The target is the ribosomal silencing factor RsfS from Deferribacterales: MAEDTLLKDIVQFLDDKKAEHIEIYKIAEKSSLADYLVIATANSNTHANSLADFILHELKGKKIEPQGLDGYRVSKWICIDFGYILLNIMCEDERNYYNLESIWGGCTKIDASQFIEAPQKQN

The starting binder is a nanobody, numbered sequentially along its chain: QVQLVESGGGSAQPGGSLRLSCAVSGSKFFLINMGWFRQAPGKQRELVARIENSDDSTNYADSVKGRFTISRDNGWNTVYLQSNSLKPEDSAVYYCNVGALVISERERYDYWGQGTQVTVSS

Predicted starting complex, target first:
């Protein structure tokens, strides 16, 4: 598959760590900001920071560093810039308030489930 | 933070055309919409045309419908106003306007260019 490996990794990491409502927008045609915008919901500020920590750690092991990091440990909306992928981890209230989906709703939405392997249930 | 640079203004004869451009640059932000406003001497600033980032829907003042066309480049870095069939009443300073959500401030702002003069001979 000639699919985007970084996009796959990020979505899998989010799912592994129980982020909710993972949405992917293909924004390249409407913005020079990134090719993909990823939005996921965290259930708490602690969970949001944990998601960010995990993703940053795992990608650093693959020699992938963010170009920017905003809101980490100080906001309920964490934005991580991986260049062509802009990752947004948001608590539910923040996600509803800023409503980023309304900004990008005209863009192609990619089904996140295609990047998620079936869980190996460990209980 | 966000900077707007307008160009393309100038003089035209009635029935003529001008193409206005507005280049957007600055800090990381999500563009919400872009548009053009104008202000003639002694009048209030009025909307001319606006385009929404979300669905590319457009809105035009009644006075310019069918004559003016707003458009943008693929990356939303530049917005254009093609102004056809110009009338003396179109003479004004034209301002580019951008609505943006600035990520570092987590706030929505309106940004304005310095304006470009359009003059249509009477």
């Amino acid at each position: 598959m000639a699919e985007d490996t970084l996009l796959k990794d990020i979505v899998q990491f989010l799912d592994d760590k129980k982020a909710e409502h993972i949405e992917i927008y293909k924004i390249a045609e409407k913005s020079s900001l990134a090719d993909y915008l990823v939005i996921a919901t965290a259930n708490s500020n602690t969970h949001a920071n944990s998601l960010a920590d995990f993703i940053l750690h795992e990608l650093k092991g693959k020699k992938i560093e963010p170009q920017g990091l905003d809101g980490y440990r100080v906001s309920k909306w964490i934005c991580i810039d991986f260049g062509y992928i802009l990752l947004n981890i948001m608590c539910e209230d923040e996600r509803n308030y800023y409503n980023l989906e309304s900004i990008w709703g005209g863009c192609t939405k990619i089904d996140a489930s295609q990047f998620i392997e079936a869980p190996q249930k460990q209980n | 933070q966000v900077q707007l640079v307008e160009s393309g203004g100038g003089s035209a004869q009635p029935g003529g055309s001008l193409r206005l451009s507005c280049a957007v640059s600055g800090s990381k932000f999500f563009l919400i919409n872009m548009g053009w406003f104008r202000q003639a001497p002694g009048k209030q600033r009025e909307l001319v045309a606006r385009i929404e980032n979300s669905d590319d829907s457009t809105n035009y003042a009644d006075s310019v419908k069918g004559r003016f066309t707003i458009s943008r480049d693929n990356g939303w870095n530049t917005v254009y106003l093609q102004s056809n069939s110009l009338k003396p009443e179109d003479s004004a300073v034209y301002y580019c306007n951008v609505g943006a959500l600035v990520i570092s401030e987590r706030e929505r702002y309106d940004y304005w260019g310095q304006g470009t003069q359009v003059t249509v001979s009477s």

Every structure and outcome here comes from prediction, and nothing has been measured.

The first design makes N53I in the binder's CDR2, with no predicted change. Asn53 hydrogen-bonds to the backbone of target Ile103. Isoleucine trades that bond for nonpolar contact with target Lys30 and Trp104, while the salt bridge from binder Lys28 to target Asp81 disappears. These effects may cancel, and the starting sequence remains the current lead.

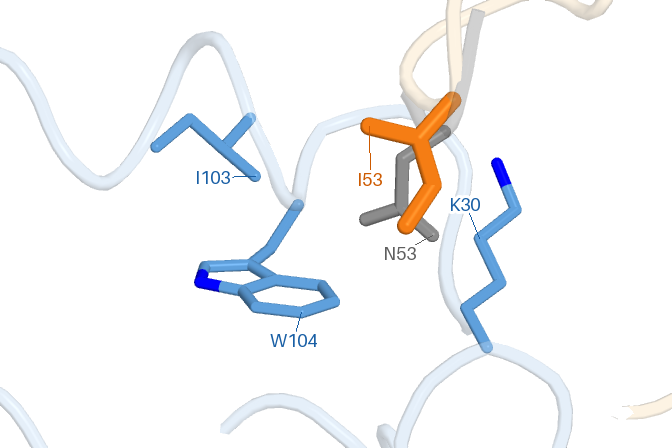
N53I, with the old side chain in gray, the new one in orange, and target Lys30, Ile103 and Trp104 in blue. Dashes in these pictures mark polar contacts in a single prediction; a bond that most other predictions lack is treated as absent in the text.

F30M, in CDR1, brings a predicted gain. Binder Phe30 sits in a hydrophobic patch formed by target Leu33, Leu37, Trp77, Leu86, Leu100, Ile103 and Trp104. Methionine keeps only Leu33, Leu100, Ile103 and Trp104, so the benefit may come from a flexible side chain fitting more comfortably than a rigid ring. This becomes the current lead.

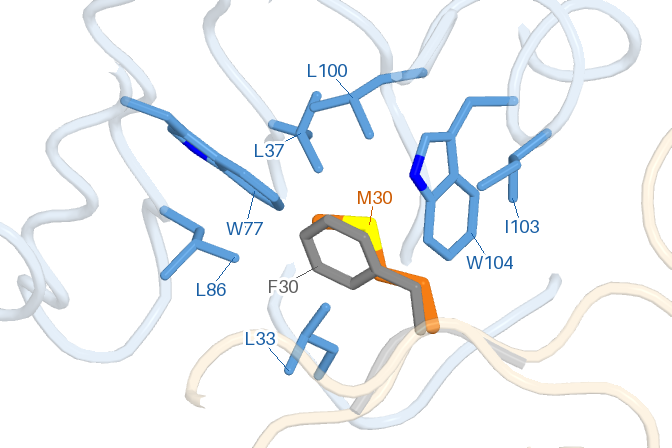
F30M among target Leu33, Leu37, Trp77, Leu86, Leu100, Ile103 and Trp104.

Combining S54Q+I103Y+R108Q gives a large predicted loss. In the current lead, binder Ser54 pairs backbones with target Gly106, binder Ile103 rests against target Trp77 and Cys79, and binder Arg108 hydrogen-bonds to the backbone of target Tyr98. The mutant cannot be placed reliably on the target, and this design alone cannot tell us which mutation is responsible.

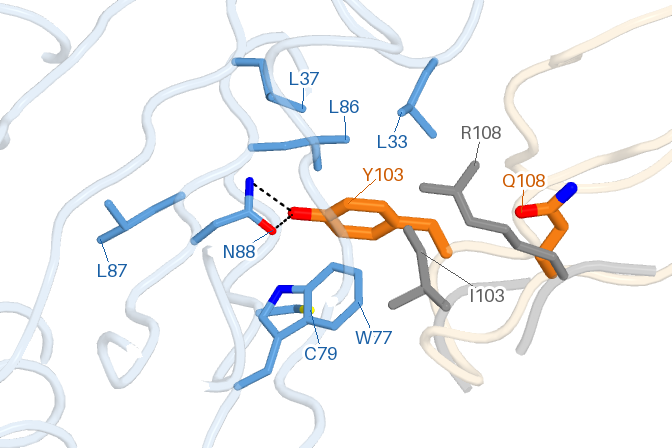
I103Y and R108Q, shown with target residues including Leu33, Trp77 and Cys79.

With M30N, the predicted loss is large. Binder Met30 lies among target Leu33, Leu100, Ile103 and Trp104, and with asparagine no dependable complex emerges. A short polar amide would probably shed water here without finding hydrogen-bond partners to replace it.

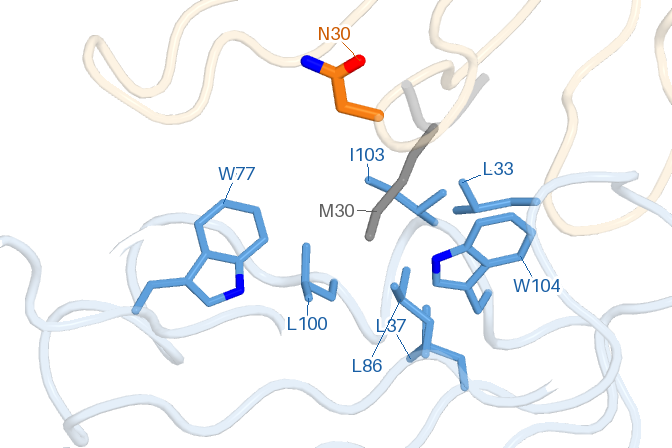
M30N laid onto the earlier design's pose, with target residues including Leu33, Leu100, Ile103 and Trp104.

I103F, in CDR3, also produces a large predicted loss. The binder's isoleucine meets Trp77 and Cys79 on a target strand, whereas the phenylalanine model is too uncertain to read. Both side chains are hydrophobic, which suggests a problem of size or shape, one the earlier tyrosine may share.

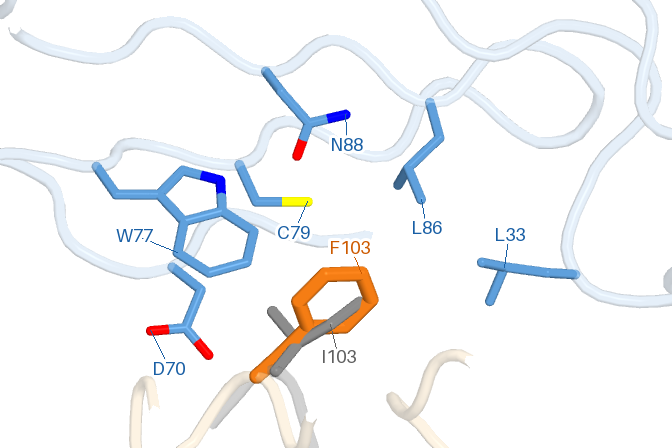
I103F beside target Leu33, Asp70, Trp77, Cys79, Leu86 and Asn88.

A large predicted loss follows R106G. Binder Arg106 forms a salt bridge with target Asp70, hydrogen-bonds to target Ser75 and the Trp77 backbone, and lies against target Trp77 and Tyr98. Glycine can supply none of these side-chain interactions and may also loosen CDR3, which would explain why no convincing binding arrangement is found.

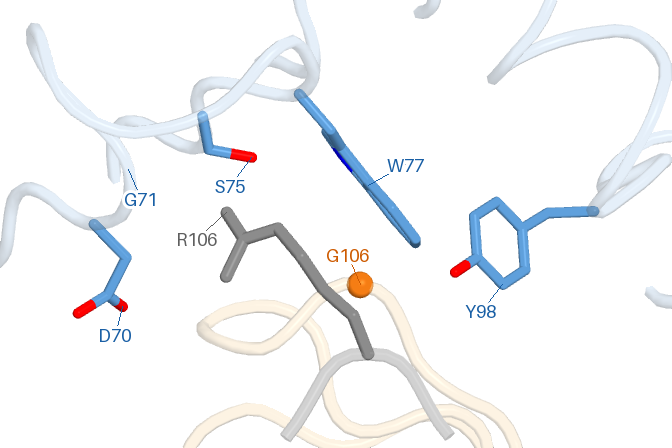
R106G with target Asp70, Gly71, Ser75, Trp77 and Tyr98.

In the same loop, L101F comes out as a large predicted loss. Binder Leu101 touches target Trp77 and Ile103. The mutant's placement is too doubtful to assign contacts, but a plausible reading is that the ring will not fit where leucine does. The F30M design is still the current lead.

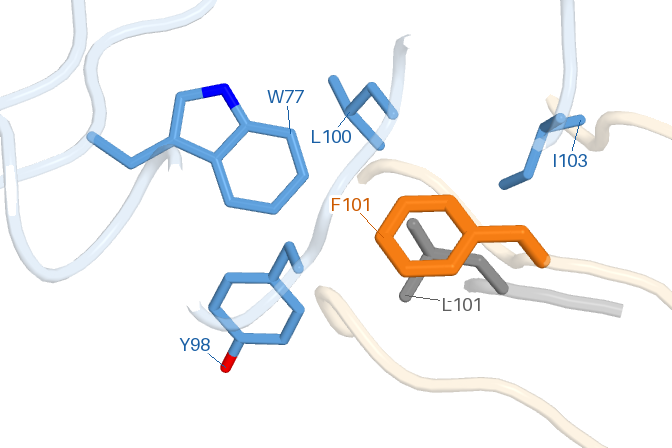
L101F near target Trp77, Tyr98, Leu100 and Ile103.

Back in CDR2, N53Y yields a predicted loss. Tyrosine keeps asparagine's backbone hydrogen bond to target Lys30 and adds contact with target Lys30, Ile103 and Trp104. Elsewhere, however, binder Lys28, Ile32 and Ser54 lose their respective links to target Asp81, Ile103 and Gly106. Since the smaller isoleucine is tolerated here, the ring may be making room for itself at the expense of other contacts.

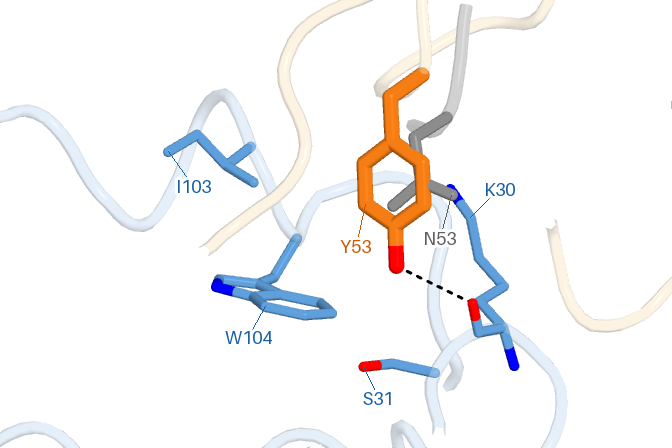
N53Y alongside target Lys30, Ser31, Ile103 and Trp104.

D55W registers a predicted gain. Binder Asp55 only grazes target Lys30, whereas tryptophan lies over target Gly105 and Gly106 and makes a backbone-to-backbone hydrogen bond with Gly105. Glycines leave the main chain exposed, which probably suits a flat indole. The neighbors adjust too: binder Asn53 settles against target Ile103 and Trp104, and binder Ser54 exchanges its bond to target Gly106 for one to the Ser102 backbone. The current lead now carries F30M+D55W.

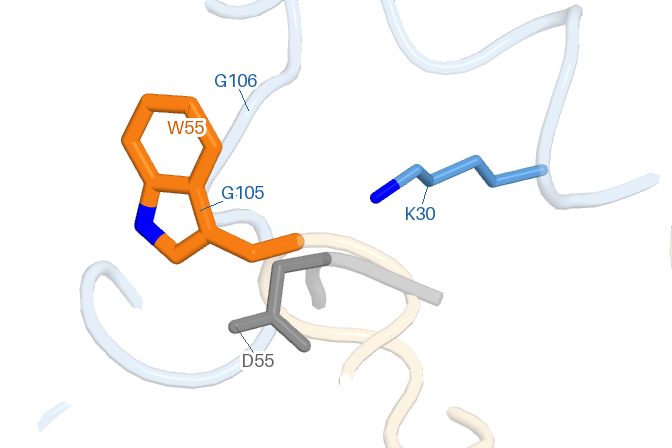
D55W with target Lys30, Gly105 and Gly106.

Next door, D56E leaves the prediction essentially unchanged. The salt bridge from binder Asp56 to target Lys30 dwindles to a glancing contact with glutamate, but binder Arg72 also stops sitting close to that lysine. Losing an attraction and a repulsion together may come out even. The mutation is not kept.

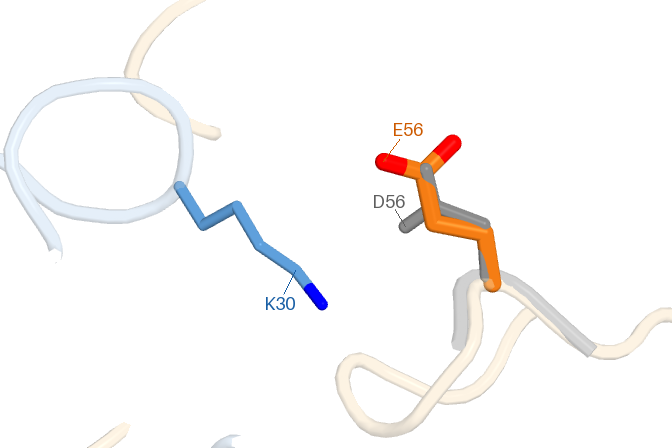
D56E next to target Lys30.

For L31I+L101V+I103L, the result is a predicted loss. Binder residue 31 still only brushes target Ile103, and Val101 keeps leucine's contact with target Trp77. Binder Leu103 retains target Leu33 but lets go of Cys79, and binder Arg106 loses a hydrogen bond to the backbone of target Asp70. Even conservative aliphatic swaps seem able to disturb the fit, though their separate effects are unresolved.

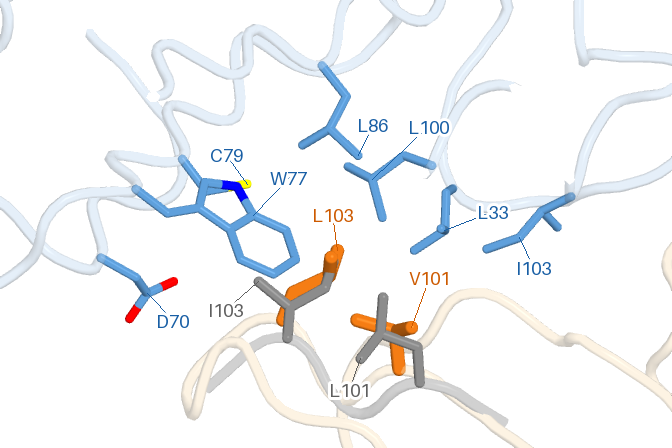
I103L and L101V, with target residues including Leu33, Trp77, Cys79 and Ile103.

R108W is predicted to be neutral. Binder Arg108 hydrogen-bonds to the backbone of target Tyr98, while tryptophan instead leans on Tyr97 and Tyr98 in that target helix. It looks like an even exchange of polar for aromatic contact, and the current lead stays as it is.

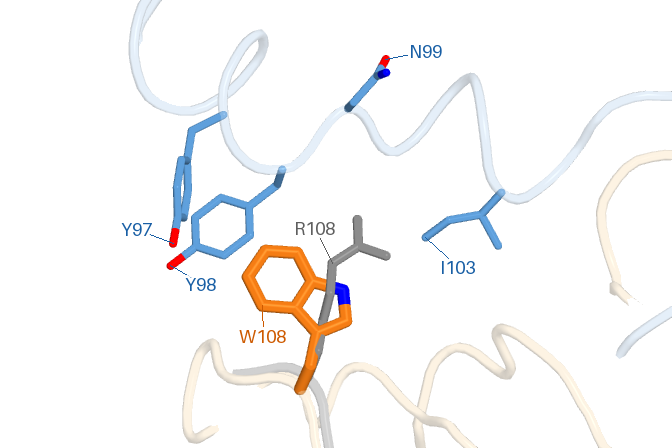
R108W beside target Tyr97, Tyr98, Asn99 and Ile103.

The design K28R+N53I+Y109N shows neither a predicted gain nor a loss. Binder Arg28 keeps lysine's salt bridge to target Asp81, adds one to Asp70 and reaches target Leu33. Binder Ile53, however, gives up nearly all of asparagine's contact with target Lys30, Ile103 and Trp104, and binder Trp55 loses its backbone bond to target Gly105. Binder residue 109 has no lasting contact in either form. The changes may offset each other, and none is carried forward.

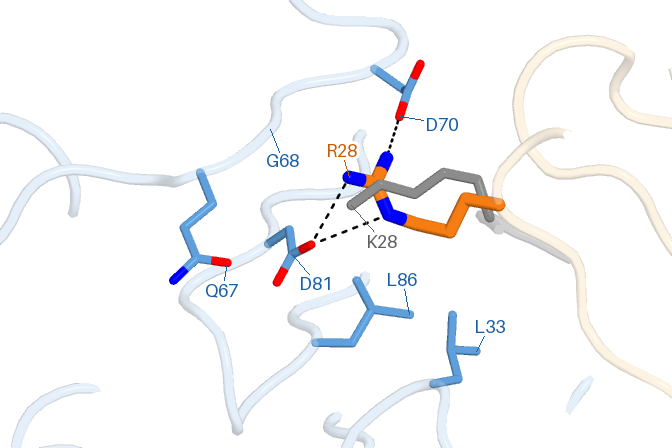
K28R with target residues including Leu33, Asp70 and Asp81.

I103Q leads to a predicted loss. The binder's isoleucine contacts target Leu33 and Cys79 in the current lead. Glutamine touches Trp77 and Cys79 instead, and binder Arg106 loses its bond to the backbone of target Asp70. A flexible amide is apparently easier to accommodate than an aromatic ring, but it is probably too polar to match isoleucine on this surface.

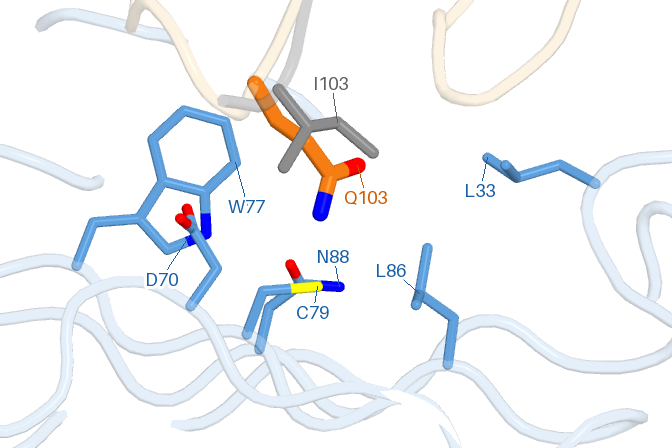
I103Q among target Leu33, Asp70, Trp77, Cys79, Leu86 and Asn88.

Together, D56E+G99R+R108W deliver a predicted gain. As before, binder Glu56 gives up the salt bridge to target Lys30, binder Arg72 is no longer near that lysine, and binder Trp108 trades a hydrogen bond for contact with target Tyr97 and Tyr98. Binder Asn53 also regains its bond to the backbone of target Ile103. D56E and R108W are each neutral alone, which points to G99R or to the combination. Yet neither glycine nor arginine at binder position 99 consistently touches the target, so the contacts leave the gain largely unexplained. All three mutations are kept.

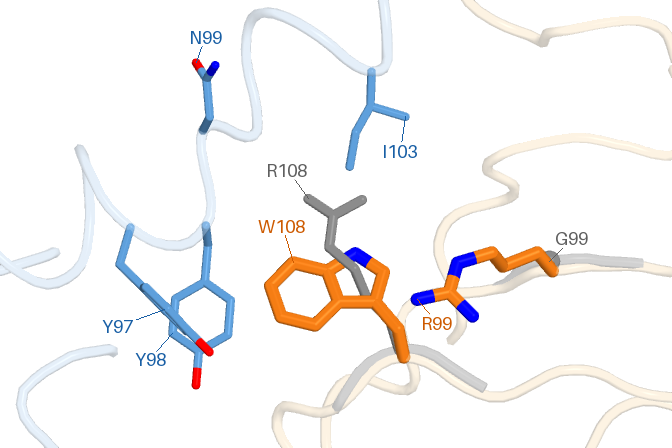
R108W and G99R, shown with target Tyr97, Tyr98, Asn99 and Ile103.

The best design overall carries F30M+D55W+D56E+G99R+R108W, with a confidently modelled interface and a large predicted gain over the start. Its sequence is: QVQLVESGGGSAQPGGSLRLSCAVSGSKFMLINMGWFRQAPGKQRELVARIENSWESTNYADSVKGRFTISRDNGWNTVYLQSNSLKPEDSAVYYCNVRALVISEREWYDYWGQGTQVTVSS

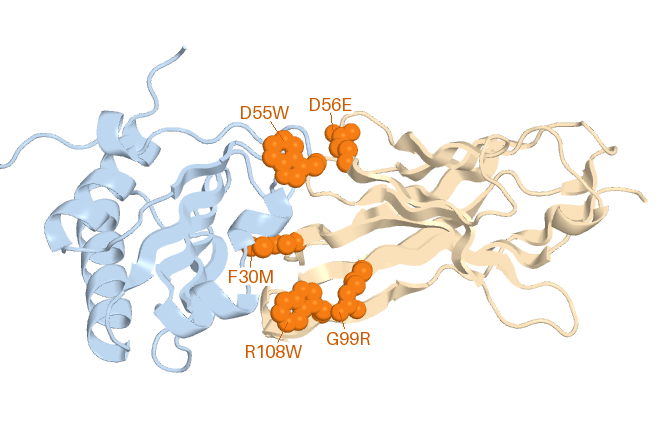
The whole final complex, with the target in pale blue, the binder in pale orange and the side chains that differ from the start as orange spheres.

Against RsfS, the predictions favor a binder with medium-sized, nonaromatic hydrophobic side chains at the heart of the interface. Binder Met30 suits the patch of target Leu33, Leu100, Ile103 and Trp104, binder Leu101 meets target Trp77 and Tyr98, and binder Ile103 fits against target Leu33, Trp77 and Cys79. They also favor keeping binder Arg106, which pairs with target Asp70 and ties into Ser75, Trp77 and Tyr98.

Around that core, tryptophan is preferred at binder position 55, over target Gly105 and Gly106. Either lysine or arginine at binder position 28 can pair with target Asp81, position 53 accepts asparagine or isoleucine, and position 108 accepts arginine or tryptophan. Binder Glu56, Arg99 and Trp108 are best taken as a set, since their predicted benefit appears only in the design that combines them. The things to avoid in the binder, on these predictions, are polar amides at 30 and 103, aromatic rings at 53, 101 and 103, and removing the arginine side chain at 106.